The target is the flagellar protein FlgN from Cohnella.

Target sequence: MTVQCILDTLQQQSDIYDQLLVIEKEKTETLIHNQIDQLNAIVQKERKLTRQAEELEQRRIQETASYMKSVGFQGPMTQIDQLIRAVSDPNFKQSFLKIKQKLSESLHQLKRINEMNQQLARQAIDFTEFSIGLMIEDPNEGFVYQHPINQNNGRGRNGLFDSRI

Starting minibinder, 70 residues: PSDYSLELIYAILRALIKLGWIEPDEEVEEVEEEIEEMRENGTDSDVKKLILLVKVKRLIKKRLKKRRKR

Predicted complex (target, then binder):
Amino acid sequence: MTVQCILDTLQQQSDIYDQLLVIEKEKTETLIHNQIDQLNAIVQKERKLTRQAEELEQRRIQETASYMKSVGFQGPMTQIDQLIRAVSDPNFKQSFLKIKQKLSESLHQLKRINEMNQQLARQAIDFTEFSIGLMIEDPNEGFVYQHPINQNNGRGRNGLFDSRI
Amino acid sequence: PSDYSLELIYAILRALIKLGWIEPDEEVEEVEEEIEEMRENGTDSDVKKLILLVKVKRLIKKRLKKRRKR
């Protein structure tokens, strides 16, 4: 009973990680193809799934500690490897080994894709800032902007910035 | 580095409206509200900053196309 509850929780975590992988891949495609309209929805789904994953991890930790205490271990025994060593039923032990491998692979992929997406977002910010700068400084448009922080000199025909450095 | 602050983005948007380059419509109001929400939360997520910058770029581009047709 308690061991099956832990296995069920781990499977739910794996399902959430699989969904997060799909979302992170969608984020990558959105960032590469500059489809920013979709990005808000993707971020909201990511936030929901991340919260669910955190709740499941806390449940797994509690279930693992409760089981390890029930079979005679002292202290906070919450690691999967400790659980696998303690479980005597070969069918459960095999199931835990399989789900541990799946979770490890999923988390590794999530880390790689998340790091790449952070890099892509920064690059897209830099490109967008550069594009805005070109639009504002285009002399054919005659755009004039007085900087709100500094003193008023409302005769700027040279663009938005006093300095080009 | 090319780090546009929320204050600078807001100042650009207000200047474009004041000069008549952008018409203050519902889309512009939504962008202004989003900027204020981000300022209050203190969150400066790169993804949310990107979304905001692209919206501002689109408003500028939309106005530039309108001026060229005249």
């Amino acid at each position: 009973m308690t061991v099956q509850c832990i296995l069920d929780t781990l499977q739910q975590q794996s399902d959430i990680y699989d969904q997060l992988l799909v979302i992170e891949k969608e984020k990558t495609e959105t960032l590469i193809h500059n489809q920013i309209d979709q990005l808000n929805a993707i971020v909201q789904k990511e936030r929901k799934l991340t919260r669910q994953a955190e709740e499941l991890e806390q449940r797994r930790i509690q279930e693992t500690a409760s089981y390890m205490k029930s079979v005679g271990f002292q202290g906070p025994m919450t690691q999967i490897d400790q659980l696998i060593r303690a479980v005597s039923d070969p069918n459960f032990k095999q199931s835990f080994l399989k789900i541990k491998q799946k979770l490890s692979e999923s988390l590794h992929q999530l880390k790689r894709i998340n790091e790449m997406n952070q890099q892509l977002a920064r690059q897209a910010i830099d490109f967008t800032e550069f594009s805005i700068g070109l639009m504002i400084e285009d002399p054919n448009e005659g755009f004039v902007y007085q900087h709100p922080i500094n003193q008023n000199n409302g005769r700027g025909r040279n663009g938005l910035f006093d300095s080009r450095i | 580095p090319s780090d546009y602050s929320l204050e600078l983005i807001y100042a650009i948007l207000r200047a474009l409206i004041k000069l008549g380059w952008i018409e203050p419509d519902e889309e512009v109001e939504e962008v202004e509200e989003e900027i204020e929400e981000m300022r209050e939360n203190g969150t400066d997520s790169d993804v949310k900053k990107l979304i905001l910058l692209v919206k501002v770029k689109r408003l500028i581009k939309k106005r530039l196309k309108k001026r060229r047709k005249r």

All structures and binding outcomes here are computed predictions, and none has been measured in an assay.

## Variant 1

L8T/L19I/L50S in the binder is predicted to disfavor binding. Neither this variant nor the starting design docks convincingly, so contacts cannot explain the result. Making two helical leucines polar may remove useful hydrophobic surface. The starting sequence remains the working design.

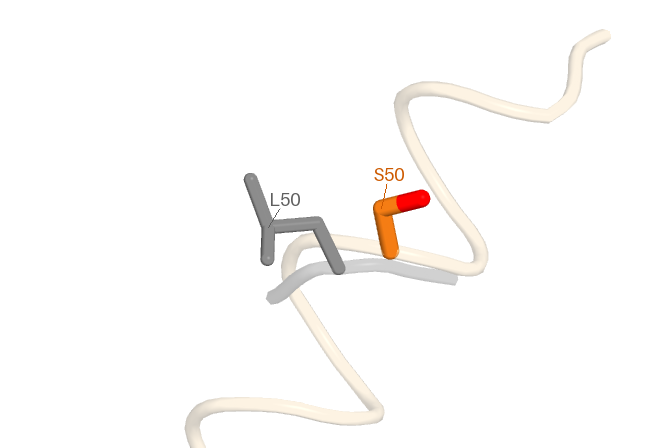
L50S, with the old binder overlaid on the new pose, the old side chain gray and the new one orange; target residues, blue in other close-ups, are too distant to draw. The close-ups each come from a single predicted structure, whose polar contacts are dashed; some don't hold up in repeat predictions, and the text doesn't count them.

## Variant 2

A11V/D46V leaves the binder about as sticky in the prediction. The variant does adopt a defined pose, with binder V46 against target A121 and R122, while V11 finds no lasting partner. That brings no clear advantage, and neither mutation is kept.

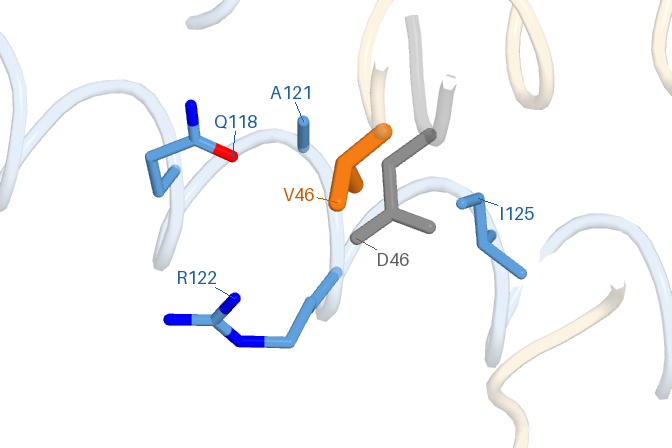
D46V with target Q118, A121, R122 and I125.

## Variant 3

With S2N, the binder's expected hold stays about the same. This loop mutation leaves the docking unresolved, so there are no contacts to compare, and the working design stands.

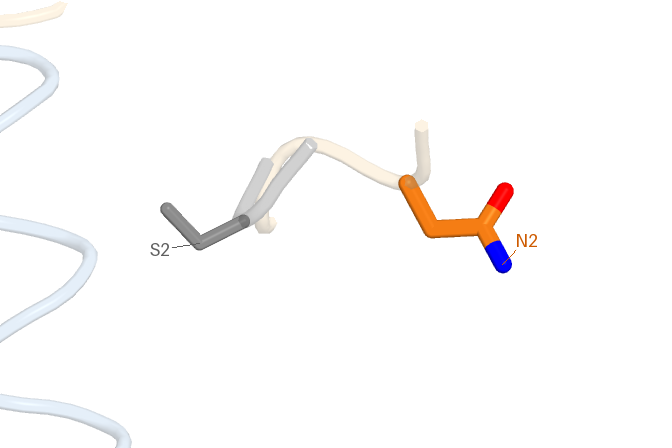
S2N, with the old binder overlaid on the new pose and no target residue near enough to draw.

## Variant 4

T43Y/V47S reinforces the predicted interaction. The binder now has a defined seat: Y43, in a loop, lies against target R47, and S47 in helix 3 hydrogen-bonds to target K27. An aromatic ring suits arginine's flat guanidinium group, and a hydroxyl suits lysine's amine, so either could be helping. Both enter the working design.

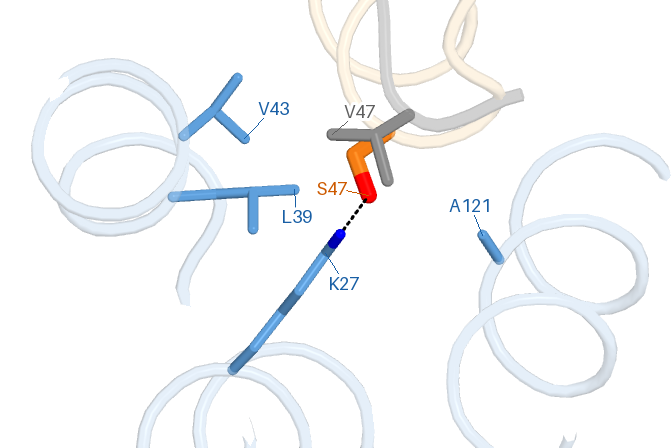
V47S with target K27, L39, V43 and A121.

## Variant 5

S2N/I12L/K48T strongly favors binding in the model. Binder K48 hydrogen-bonds to target N40 and leans on V43, whereas T48 bonds to target R47. Binder N2 only grazes target R122, and L12 gives up the contact I12 makes with target F161. Along helix 3, I51 gains packing against target I36, and L53 against target T128 and I132.

Removing a long, positive side chain near an arginine may let the helix settle onto this largely hydrophobic surface, though no mutation can be credited individually. All three are carried forward.

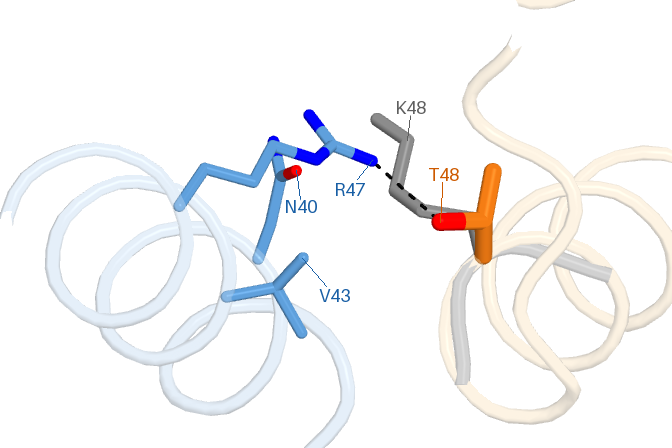
K48T with target N40, V43 and R47.

## Variant 6

Y4R/K55Q is predicted to make the binder less sticky. Its loop residue Y4 rests on target E129 and hydrogen-bonds to it, while R4 makes no stable contact, despite a charge complementary to glutamate. Binder Q55 loses K55's light touch on target N40.

Elsewhere, binder T48, I51 and L53 lose their respective contacts with target R47, I36 and T128. The tyrosine may help brace the pose, although K55Q could share the blame. Both mutations are dropped.

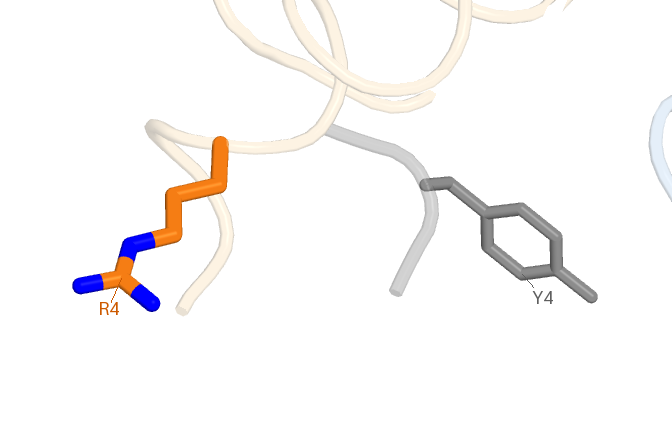
Y4R, with the old binder overlaid on the new pose and no target residue near enough to draw.

## Variant 7

With W21H/D46P, the modelled hold tightens. Binder H21 sits against target I136, as the tryptophan does. Binder D46 forms a salt bridge with target R122 and contacts I125; P46 instead nestles against target Q118 and R122. Binder I51 also leaves target I36.

The contacts alone do not explain the gain. Proline often suits a helix's first turn and might steady the start of helix 3, but its effect is not separated from that of W21H. Both join the working design.

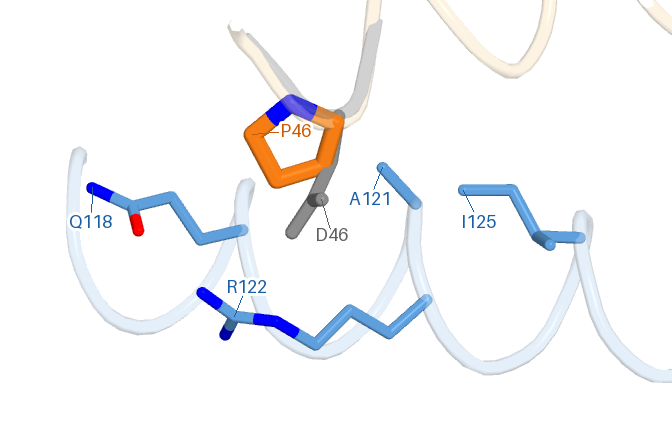
D46P with target Q118, A121, R122 and I125, the old binder overlaid on the new pose.

## Variant 8

P46A has a roughly neutral influence on predicted binding. Alanine trades proline's closer fit against target Q118 and R122 for glancing contacts with those residues, A121 and I125. The ring therefore seems dispensable, though the working design retains P46.

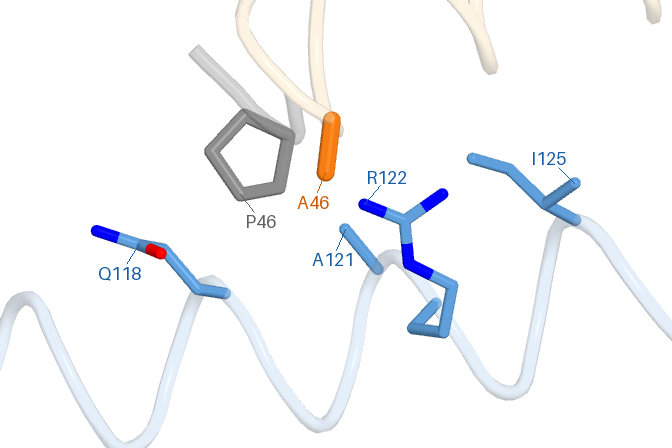
P46A with target Q118, A121, R122 and I125.

## Variant 9

P46R renders the binder less sticky in the model. The arginine hydrogen-bonds to the backbone of target Q118 and lies along A121, R122 and I125. However, binder I51 loses its packing with target V43, and L53 with target T128 and I132. A long, positive side chain beside target R122 may unseat the rest of the helix. P46 stays.

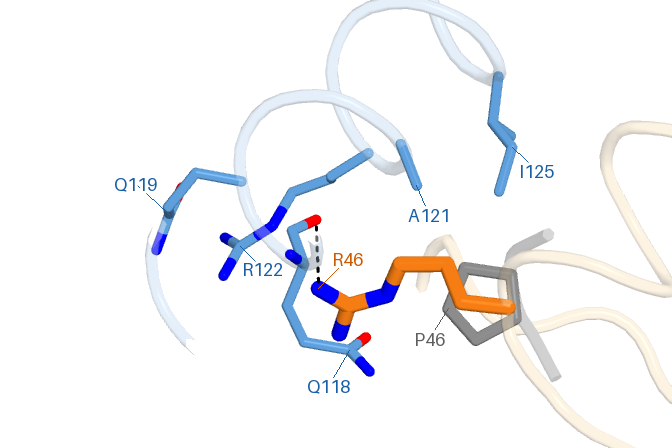
P46R with target Q118, Q119, A121, R122 and I125.

## Variant 10

K49Q strengthens the computed interaction. At this helix 3 position, lysine and glutamine both merely brush target I125, so the contacts offer no explanation. Shedding positive charge near a target surface bearing several basic residues is one possibility. Q49 is carried forward.

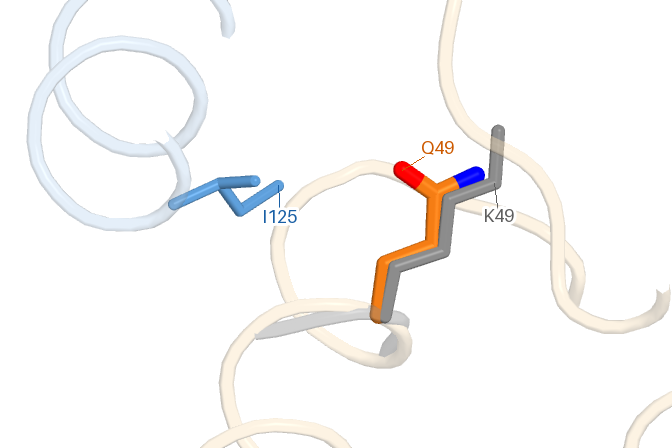
K49Q with target I125.

## Variant 11

With I51Q/L53F, the binder's hold is expected to loosen sharply. In the working design, I51 fits against target L39, N40 and V43, and L53 against target I125, T128 and I132. The variant no longer docks reliably at all. Glutamine may be too polar for the first patch, or phenylalanine too bulky for the second, or both. Neither is kept.

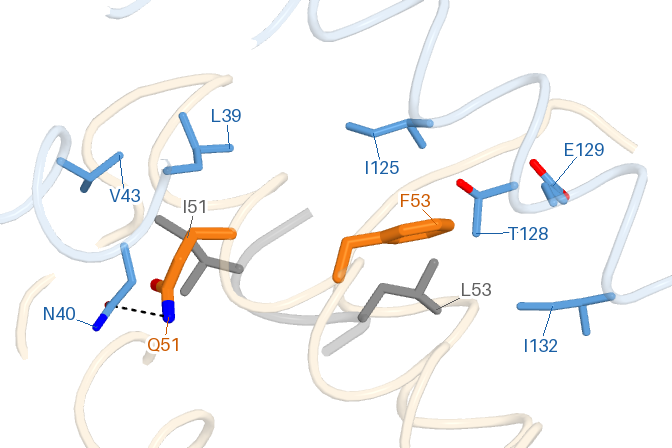
I51Q/L53F with target L39, N40, V43, I125, T128, E129 and I132.

## Variant 12

E36A/L64I has little influence on predicted binding. Binder position 36, in helix 2, has no persistent target partner with either side chain. In helix 3, L64 rests against target M135 while I64 only skims it, suggesting that this contact has some slack. The working design is unchanged.

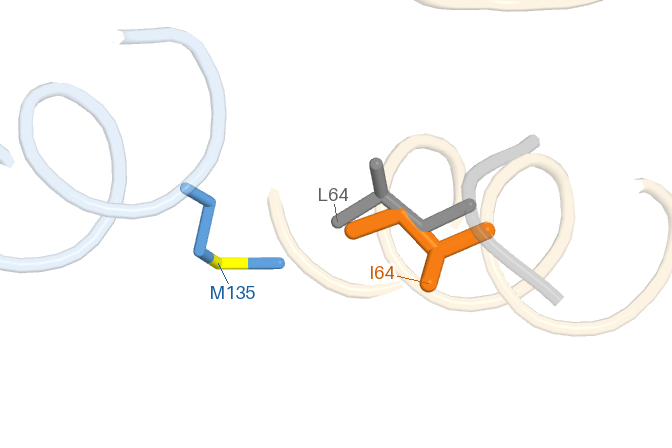
L64I with target M135.

## Variant 13

Y4M/L50V leaves the modelled binder about equally sticky. M4 preserves the tyrosine's contacts with target I125 and E129, so a large, uncharged side chain may suffice there. The shorter V50 still meets target A124 and I125 but no longer reaches I36, while binder Q49 settles against target I125. These shifts may offset each other, and neither mutation is adopted.

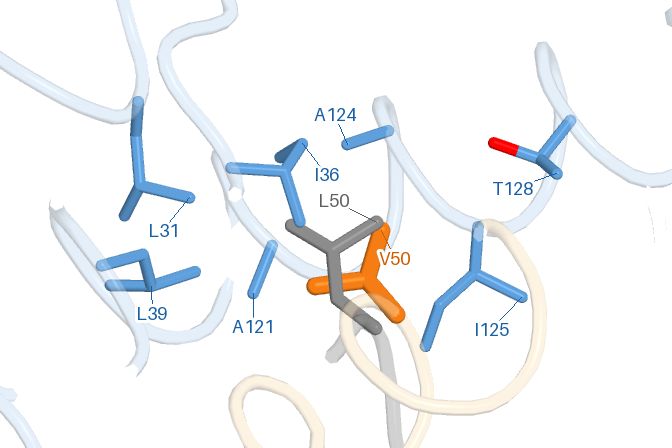
L50V with target L31, I36, L39, A121, A124, I125 and T128.

## Variant 14

I51A/V54Y/L64V undermines the predicted interaction. Of I51's contacts with target L39, N40 and V43, alanine retains only a faint one with L39. Binder Y54 meets target I36 as valine does, and V64 scarcely reaches target M135. New contacts from binder S47 to target K27 and from binder L50 to target A121 do not compensate. Lost packing at position 51 is a plausible cause, though not an isolated one. The variant is set aside.

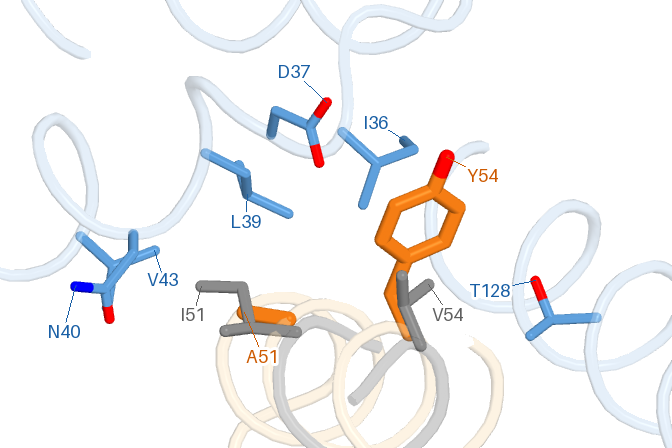
I51A/V54Y with target I36, D37, L39, N40, V43 and T128.

## Variant 15

I51G/L64K disfavors binding in the prediction. The pose shifts, with binder G51 just brushing target L39 and N40. Binder K64 hydrogen-bonds to the backbone of target M135 in place of leucine's packing. Glycine removes a hydrophobic side chain and tends to destabilize helices, so position 51 is again a suspect, although the lysine may contribute. Neither mutation is retained.

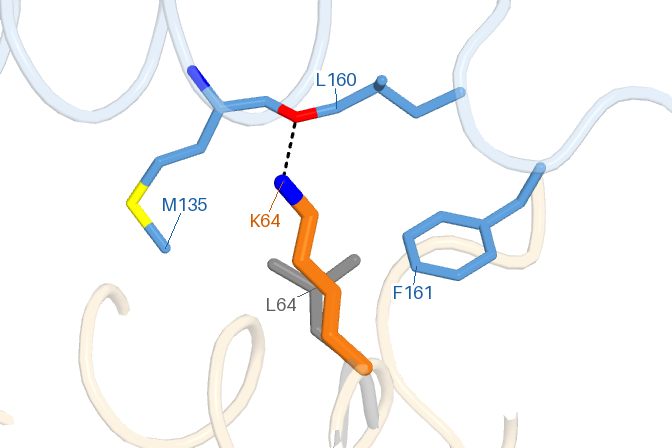
L64K with target M135, L160 and F161, the old binder overlaid on the new pose.

## Variant 16

With H21Y/R58Q, the predicted hold is essentially unchanged. Binder Y21 stays against target I136 and adds a hydrogen bond to its backbone, while Q58 forfeits R58's salt bridge with target D37. The gain and loss may cancel, or both may be minor. The working design keeps H21 and R58.

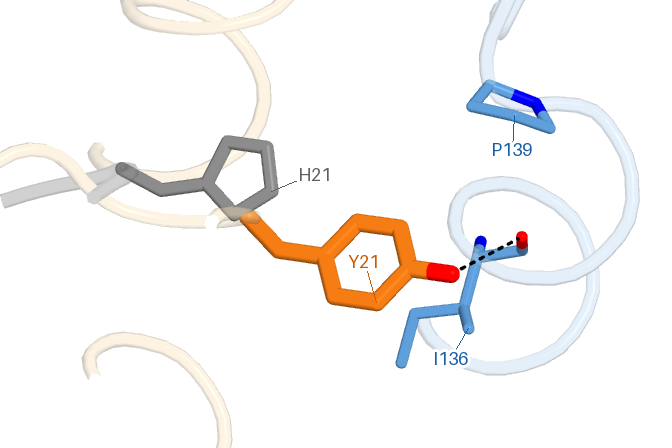
H21Y with target I136 and P139.

## The final design

The best design is variant 10, carrying S2N/I12L/W21H/T43Y/D46P/V47S/K48T/K49Q. It is predicted to bind far better than the starting design, with a confidently modelled interface.

Final sequence: PNDYSLELIYALLRALIKLGHIEPDEEVEEVEEEIEEMRENGYDSPSTQLILLVKVKRLIKKRLKKRRKR

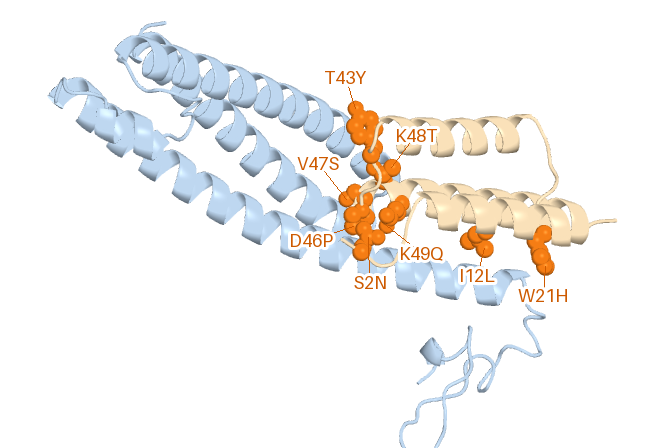
The whole final complex, with the target pale blue, the binder pale orange and side chains that differ from the start as orange spheres.

## What FlgN wants from a binder

The predictions favor a binder helix laid across two helical stretches of the target, with medium-sized aliphatic side chains at its center. Binder I51 covers target L39, N40 and V43, and V54 meets target I36. Binder L53 covers target I125, T128 and I132, while L50 spans both stretches. Farther along, binder K57, I60, K61 and L64 gather around target M135, and binder L16 and H21 meet target I136. This end appears more tolerant, since variants carrying I64 or Y21 hold level.

Near the target's basic residues, the favored designs carry uncharged side chains. Binder Y43 lies against target R47 and hydrogen-bonds to R51, and binder T48 bonds to target R47. Glutamine is preferred to lysine at binder position 49, and compact proline or alanine to arginine at 46. Binder position 4 appears to accept tyrosine or methionine against target I125 and E129.

The predictions argue against positive charge at binder positions 46 and 49. On the less certain evidence of combined mutations, they also discourage arginine at 4, a small or polar residue at 51, and a bulky aromatic at 53. An added hydrogen bond is expected to be a poor trade when it costs the central hydrophobic packing.